Nanobody variants against a Bacillaceae acyl carrier protein

Target, acyl carrier protein from Bacillaceae: MSDEFILEKIRSIITSYTPLKPEDINLESHLTDELELDSADLLELVMTAEEQFNINIDDSIFEEVKTIQHIVNTIKESKIVN

Starting nanobody (both chains numbered sequentially): QVQLVESGGGVVQPGRSLRLSCAASGFTFSVDLMGWYRQAPGKQRELVARIRVSDGRTNYADSVKGRFTISRDNSKNTMYLQMNSLKPEDTAVYYCAAWEPIAALLFKSYWGQGTQVTVSS

In silico complex, binder last:
């Protein structure tokens, strides 16, 4: 999966439950400082992404995420079929 | 500040059921995600199931979908794992885990000591 494909999916997920628009969400975007996402938003994103990509996202995402790129990287490193 | 204690493990024959419990104590009001993990001998720890405390939304590993059910009793601060149609491949130490948000996008994790589940004929 390419970074661009994953980014489009993340955009679709985030815009479904926040007031953000797709153009606000870029790989370099900081989750808290720029997008104003909180821990509940992250949980929603993680659980929805696990369903849509049919993967189990490593629990390290709860400890080491600051940007959209970090989320993309974690998804790419996750096993596609659990 | 949060303590997790698992119970309900044991030795059972294939096709039988077990129900695991995870009792949470301490300051649990801010815990927002809980889950079950397992580790078989010689393998890495793997996710079994997660439940979001606020709304009860769940995720399962593909290997247990349709056989295992995670649930939580909010009034007792207790999480359960109902394990039906057990297979020898389910043999592992099962751990409960909890995540507490402590700042924006930062979580503290808590882990139980584990309970052994052995499925053999």
């Amino acid at each position: 999966m390419s970074d661009e494909f994953i980014l489009e999916k993340i955009r679709s997920i985030i815009t479904s439950y926040t007031p953000l628009k797709p153009e606000d969400i870029n790989l370099e975007s900081h989750l808290t400082d720029e997008l104003e996402l909180d821990s509940a938003d992250l949980l929603e994103l993680v659980m929805t992404a696990e369903e849509q990509f049919n993967i189990n996202i490593d629990d390290s995402i709860f400890e080491e995420v600051k940007t959209i790129q970090h989320i993309v990287n974690t998804i790419k490193e996750s096993k596609i079929v659990n | 500040q949060v303590q997790l204690v698992e119970s309900g493990g044991g030795v059972v024959q294939p096709g039988r059921s077990l129900r695991l419990s995870c009792a949470a104590s301490g300051f649990t009001f801010s815990v927002d995600l809980m889950g079950w993990y397992r580790q078989a001998p010689g393998k890495q720890r793997e996710l079994v199931a997660r439940i979001r405390v606020s709304d009860g939304r769940t995720n399962y590993a593909d290997s247990v979908k349709g056989r295992f059910t995670i649930s939580r009793d909010n009034s007792k601060n207790t999480m359960y794992l109902q394990m039906n149609s057990l297979k020898p491949e389910d043999t592992a130490v099962y751990y409960c885990a909890a995540w507490e948000p402590i700042a924006a996008l930062l979580f503290k994790s808590y882990w139980g000591q584990g309970t052994q589940v052995t499925v053999s004929s």

All structures and effects on binding described here come from computation, not experiment.

1. L105I, in the binder's CDR3, is predicted to strengthen binding. Isoleucine keeps leucine's packing against target L31, T32, D38 and L42 and also reaches V65, so its β-branched shape may suit this largely hydrophobic patch better. Binder residues 103 and 105 lose their backbone hydrogen bonds to target S39, while target D59 exchanges binder R45 for Y37 and R50 as partners. This mutant becomes the running best.

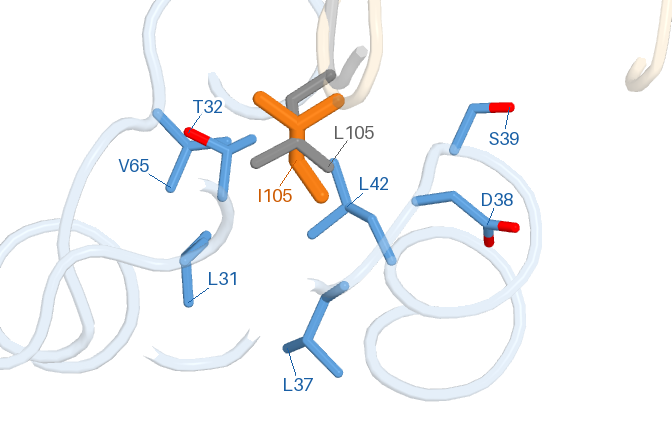
L105I, with the old side chain in gray, the new one in orange, and target residues including L31, T32, L42 and V65 in blue. Here and below, any dashes link polar atoms that lie close in one sampled model; the text goes by what most predictions agree on, which may be fewer bonds.

2. R57L, in CDR2, is predicted to weaken binding sharply. The arginine forms salt bridges with target E44 and E51, hydrogen-bonds to T48 and lies against M47. Leucine cannot supply the polar interactions, which probably explains why the mutant cannot be placed reliably on the target.

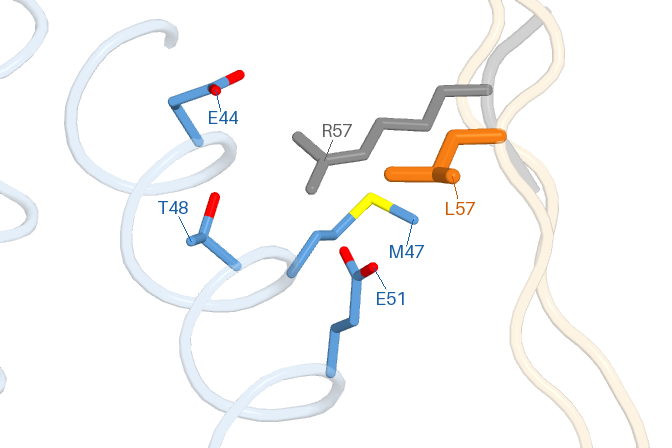
R57L beside target E44, M47, T48 and E51.

3. With I105V and S109G together in CDR3, the modelled interface improves. Valine retains isoleucine's contacts and adds target L37, while glycine gives up serine's hydrogen bond to target E63. Elsewhere, binder N59 engages target M47, and binder D62 hydrogen-bonds to target N54. Neither substitution can be credited alone, and both are carried forward.

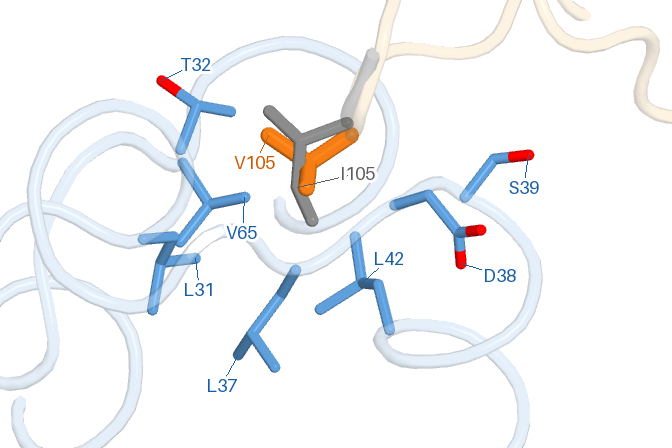
I105V among target L31, T32, L37, D38, L42 and V65.

4. W99F, in CDR3, leaves predicted binding much weaker. Tryptophan spans target D59, F62 and E63, whereas phenylalanine reaches only D59 and F62. The larger ring seems necessary to cover this surface, and a new hydrogen bond from the binder's G109 backbone to target E63 does not compensate.

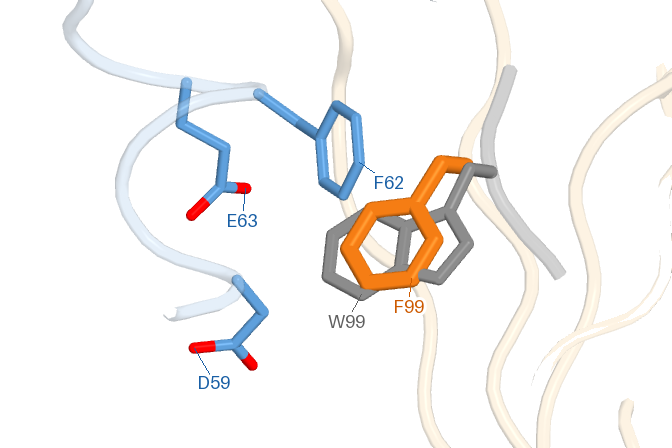
W99F with target D59, F62 and E63.

5. R57S greatly underperforms the running best in silico. No dependable bound structure emerges, so serine's contacts are unknown. A short, uncharged side chain is unlikely to replace an arginine that reaches target E44 and E51, which suggests that polarity alone is not enough here.

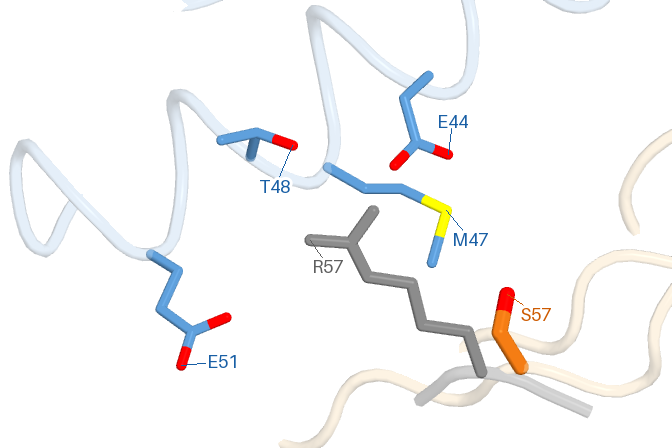
R57S near target E44, M47, T48 and E51.

6. Combining R57G in CDR2 with V105I in CDR3 is predicted to diminish binding greatly. The binder's placement becomes too uncertain to assign contacts to either new residue. Losing arginine's salt bridges to target E44 and E51 is the likelier cause, given mutants 2 and 5 and the earlier tolerance of I105, but this pair does not separate the effects.

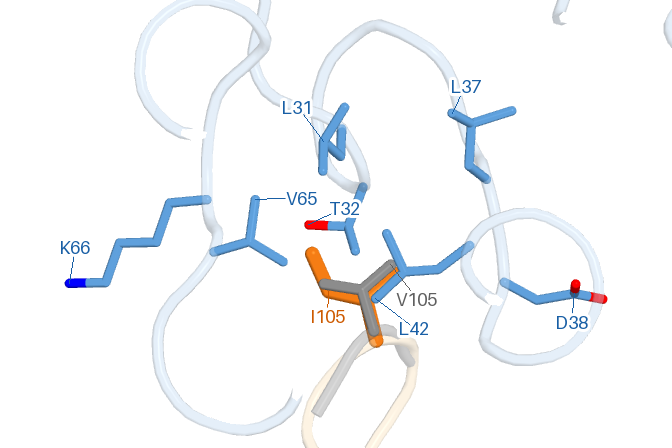
V105I with target L31, T32, L37, L42 and V65.

7. A104G, in CDR3, is predicted to boost binding. Removing the methyl group ends this residue's packing against target T32 but preserves its main-chain hydrogen bond with target S39. The backbones of binder V105 and G109 now hydrogen-bond to target T32 and E63, respectively, and binder L106 reaches target V65. Glycine's flexibility may let the loop settle more favorably, outweighing the hydrogen bonds lost by binder N59 and D62. The running best now includes G104.

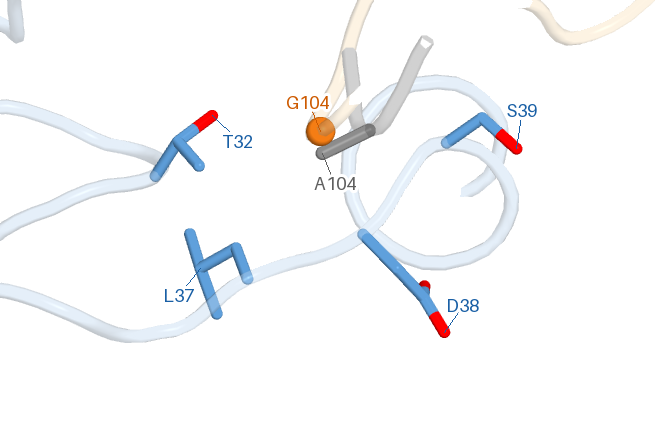
A104G next to target T32, L37, D38 and S39.

8. With V105L, the modelled interface deteriorates markedly. Leucine meets target L31, L37, D38 and L42 as valine does, but packs against T32 in place of forming a backbone hydrogen bond to it. Binder G109 also loses its bond to target E63. The longer side chain may displace the loop, consistent with the preference for β-branching suggested by mutant 1.

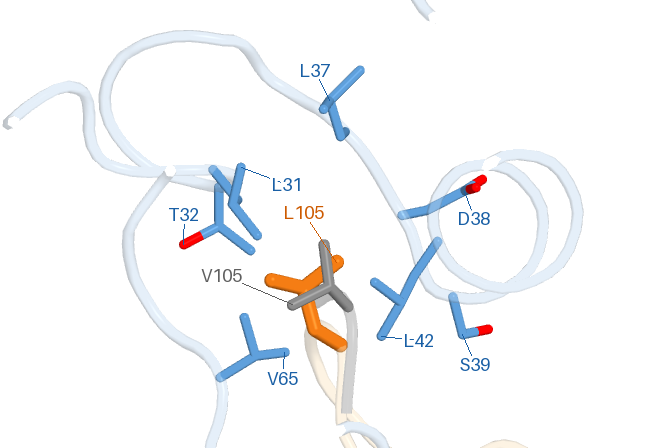
V105L among target L31, T32, L37, D38 and L42.

9. L106G, in CDR3, is predicted to weaken binding. Leucine rests against target E63, E64 and V65, whereas glycine offers only a backbone hydrogen bond to target S39. Neighboring binder residues G104 and V105 lose their own backbone bonds to the target, so the leucine probably helps position the loop as well as covering surface.

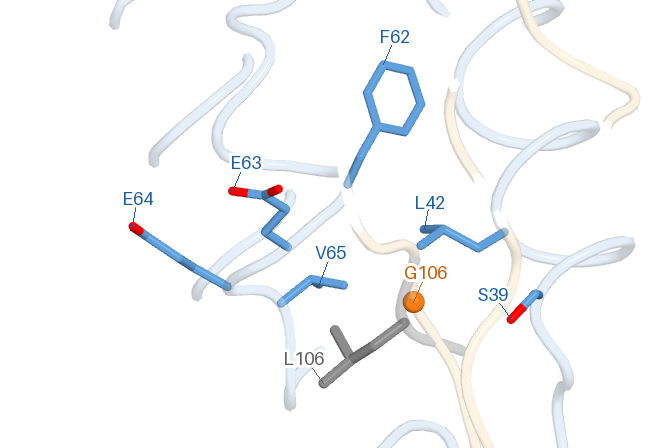
L106G with target S39, E63, E64 and V65.

10. Predicted binding is weaker with R52Q, in CDR2. Glutamine stays against target L43 but loses arginine's salt bridge to E44 and its packing on M47. A neutral amide appears to be a poor stand-in for a positive charge beside this acidic helix.

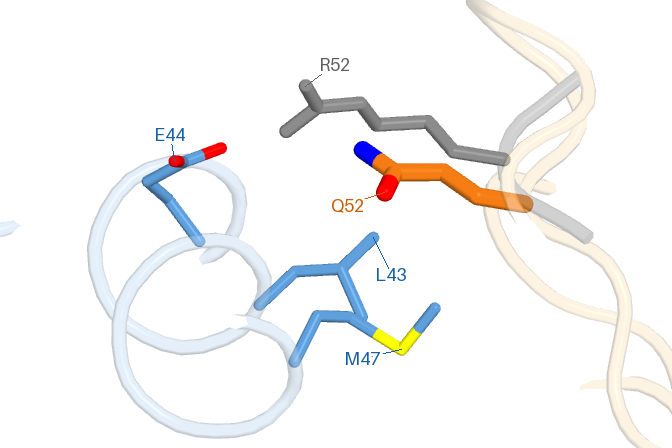
R52Q beside target L43, E44 and M47.

11. T58I, in CDR2, outperforms the running best in silico. Threonine only grazes target M47 and E51, and isoleucine only grazes M47, so direct contacts do not explain the gain. The effect may be indirect: binder R45 forms a salt bridge with target D59, binder R50 packs against target M47, and binder N59 hydrogen-bonds to that methionine's backbone. The substitution is carried forward.

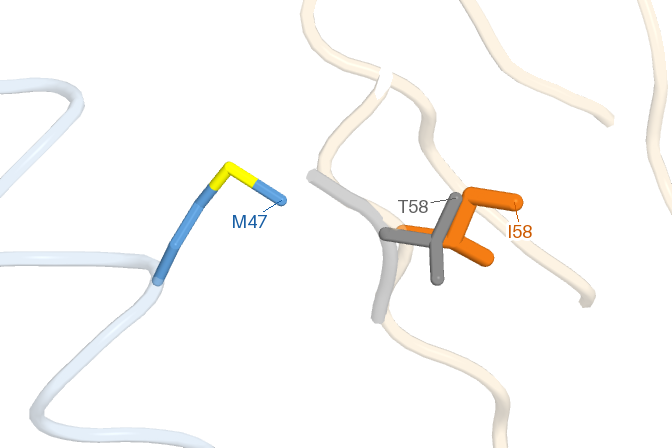
T58I near target M47.

12. R52P in CDR2 and F107W in CDR3 are together predicted to weaken binding substantially. Proline loses arginine's hold on target L43 and E44 and makes no stable contact. Tryptophan preserves phenylalanine's interactions with target S39 and F62, adding packing on L43 and a hydrogen bond to the S39 backbone. Binder R50 also lets go of target M47 and I57. Proline may distort CDR2, although the tryptophan's share in the outcome is unknown.

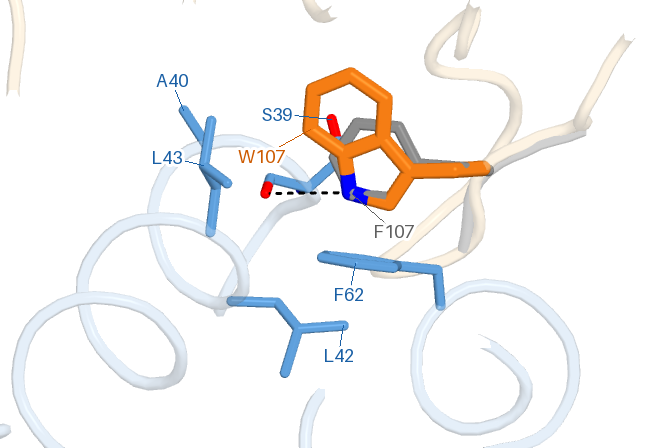
F107W with target S39, L42, L43 and F62.

13. The CDR3 pair W99F and F107S makes predicted binding far weaker. In the running best, both aromatic side chains lie against target F62, while the mutant has no reliably modelled arrangement on the target. Shrinking both plausibly removes much of the hydrophobic packing there. Because W99F was already costly alone, the contribution of F107S remains unclear.

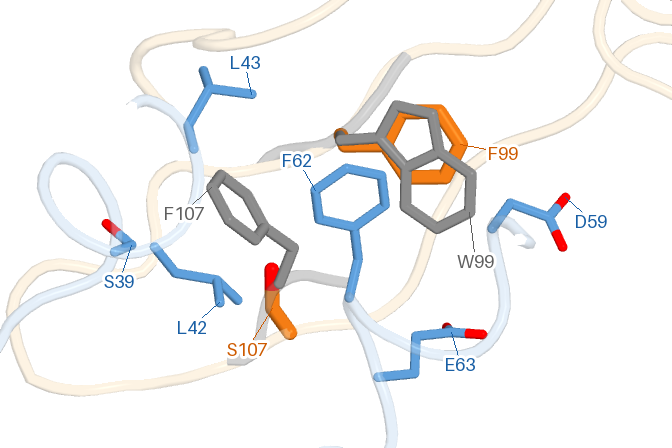
W99F and F107S laid onto the earlier design's pose, with target S39, D59, F62 and E63.

14. R57S, now on a running best that carries G104 and I58, is predicted to diminish binding. The drop is milder than in mutant 5, and this time the complex can be modelled. Serine merely brushes target M47, and arginine's links to target E44, T48 and E51 are gone, again pointing to a need for length and charge.

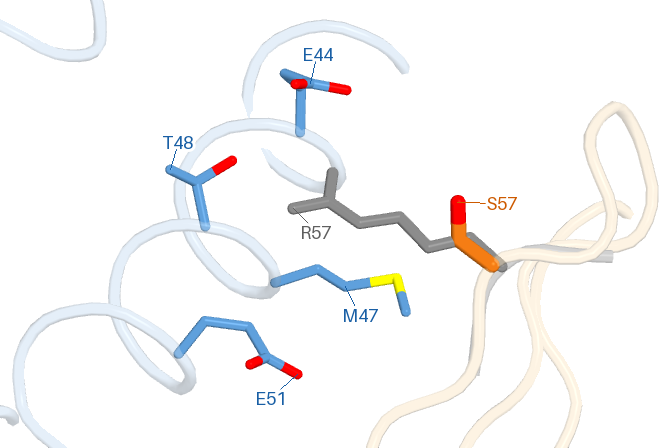
R57S alongside target E44, M47, T48 and E51.

15. When V105D and L106M are combined in CDR3, the modelled interface deteriorates severely. Aspartate touches only target T32, giving up valine's packing on L31, L37, D38 and L42. Methionine keeps leucine's contacts with target E63 and E64 but misses V65. A carboxylate probably fits poorly among hydrophobic residues and next to target D38, though neither substitution is tested alone.

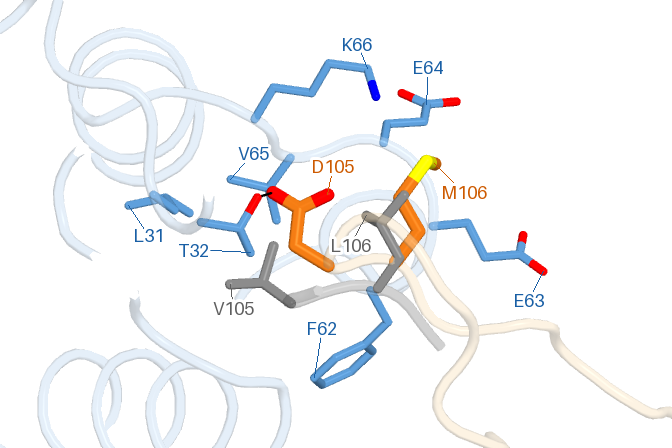
V105D and L106M with target L31, T32, E63, E64 and V65.

16. R52Y underperforms in silico by a wide margin. Tyrosine lies against target L43 and M47 but cannot keep arginine's salt bridge to E44, and binder R57 loses its bridge to target E51. Extra packing of binder F107 on target L42 and L43 apparently cannot offset the missing charge pairing.

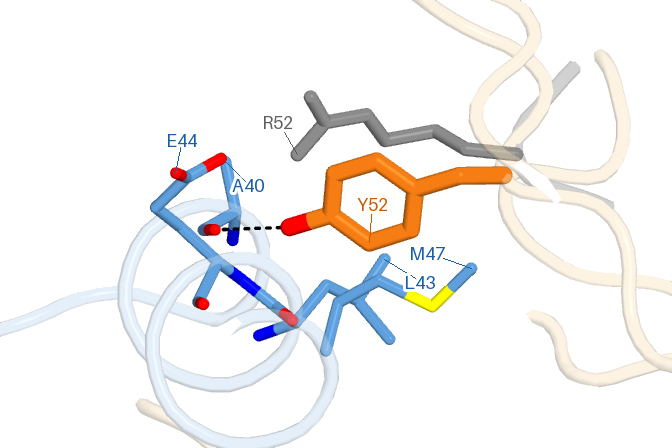
R52Y next to target A40, L43, E44 and M47.

17. R52L is predicted to weaken binding greatly. Like tyrosine, leucine contacts target L43 and M47 while forfeiting the salt bridge to E44. Binder R57 also loses its interactions with target T48 and E51, suggesting that a hydrophobic residue at 52 unsettles the neighboring polar network.

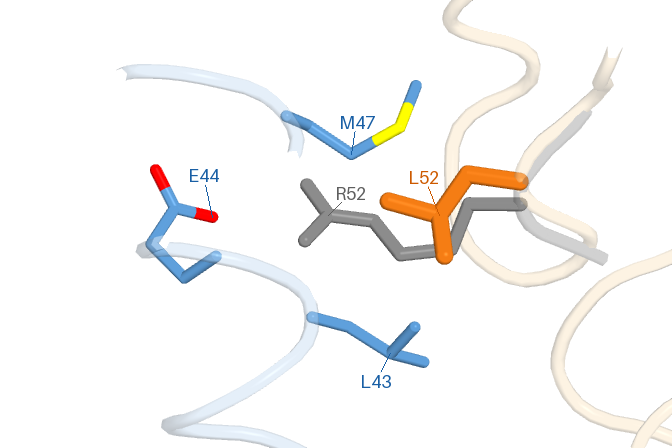
R52L with target L43, E44 and M47.

The best design overall is mutant 11, which differs from the start by T58I, A104G, L105V and S109G. Its predicted binding is far stronger than that of the starting nanobody, and its interface is modelled with confidence.

Final sequence: QVQLVESGGGVVQPGRSLRLSCAASGFTFSVDLMGWYRQAPGKQRELVARIRVSDGRINYADSVKGRFTISRDNSKNTMYLQMNSLKPEDTAVYYCAAWEPIAGVLFKGYWGQGTQVTVSS

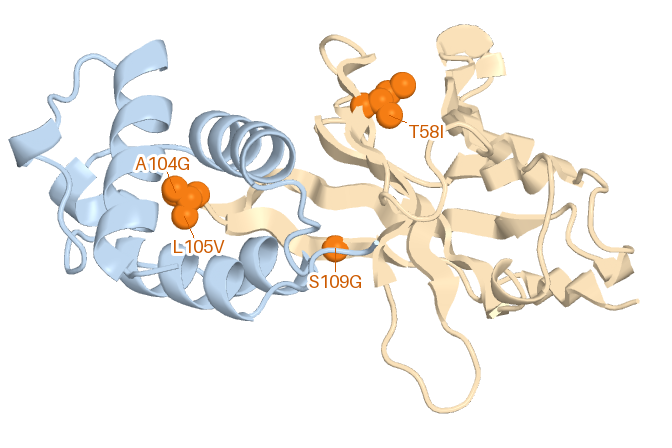
The final complex, with the target in pale blue, the binder in pale orange and the side chains that differ from the start as orange spheres.

Against this target, the predictions favor long, positively charged side chains facing the acidic residues: binder R52 with target E44, R57 with E44 and E51, and, though untested by substitution, R50 with E50 and R45 with D59. They also favor large aromatics around target F62, with tryptophan at binder position 99 and, less certainly, phenylalanine at 107.

In the binder's CDR3, the preferred pattern is a flexible glycine at 104, a compact β-branched hydrophobic residue at 105 against target L31, L37 and L42, and a leucine at 106 reaching target V65. Glycine at binder position 109 is compatible with this pattern, and isoleucine at 58 in CDR2 seems to help indirectly. The predictions argue against uncharged residues at binder positions 52 and 57, a smaller ring at 99, leucine or probably an acidic residue at 105, and removing the side chain at 106.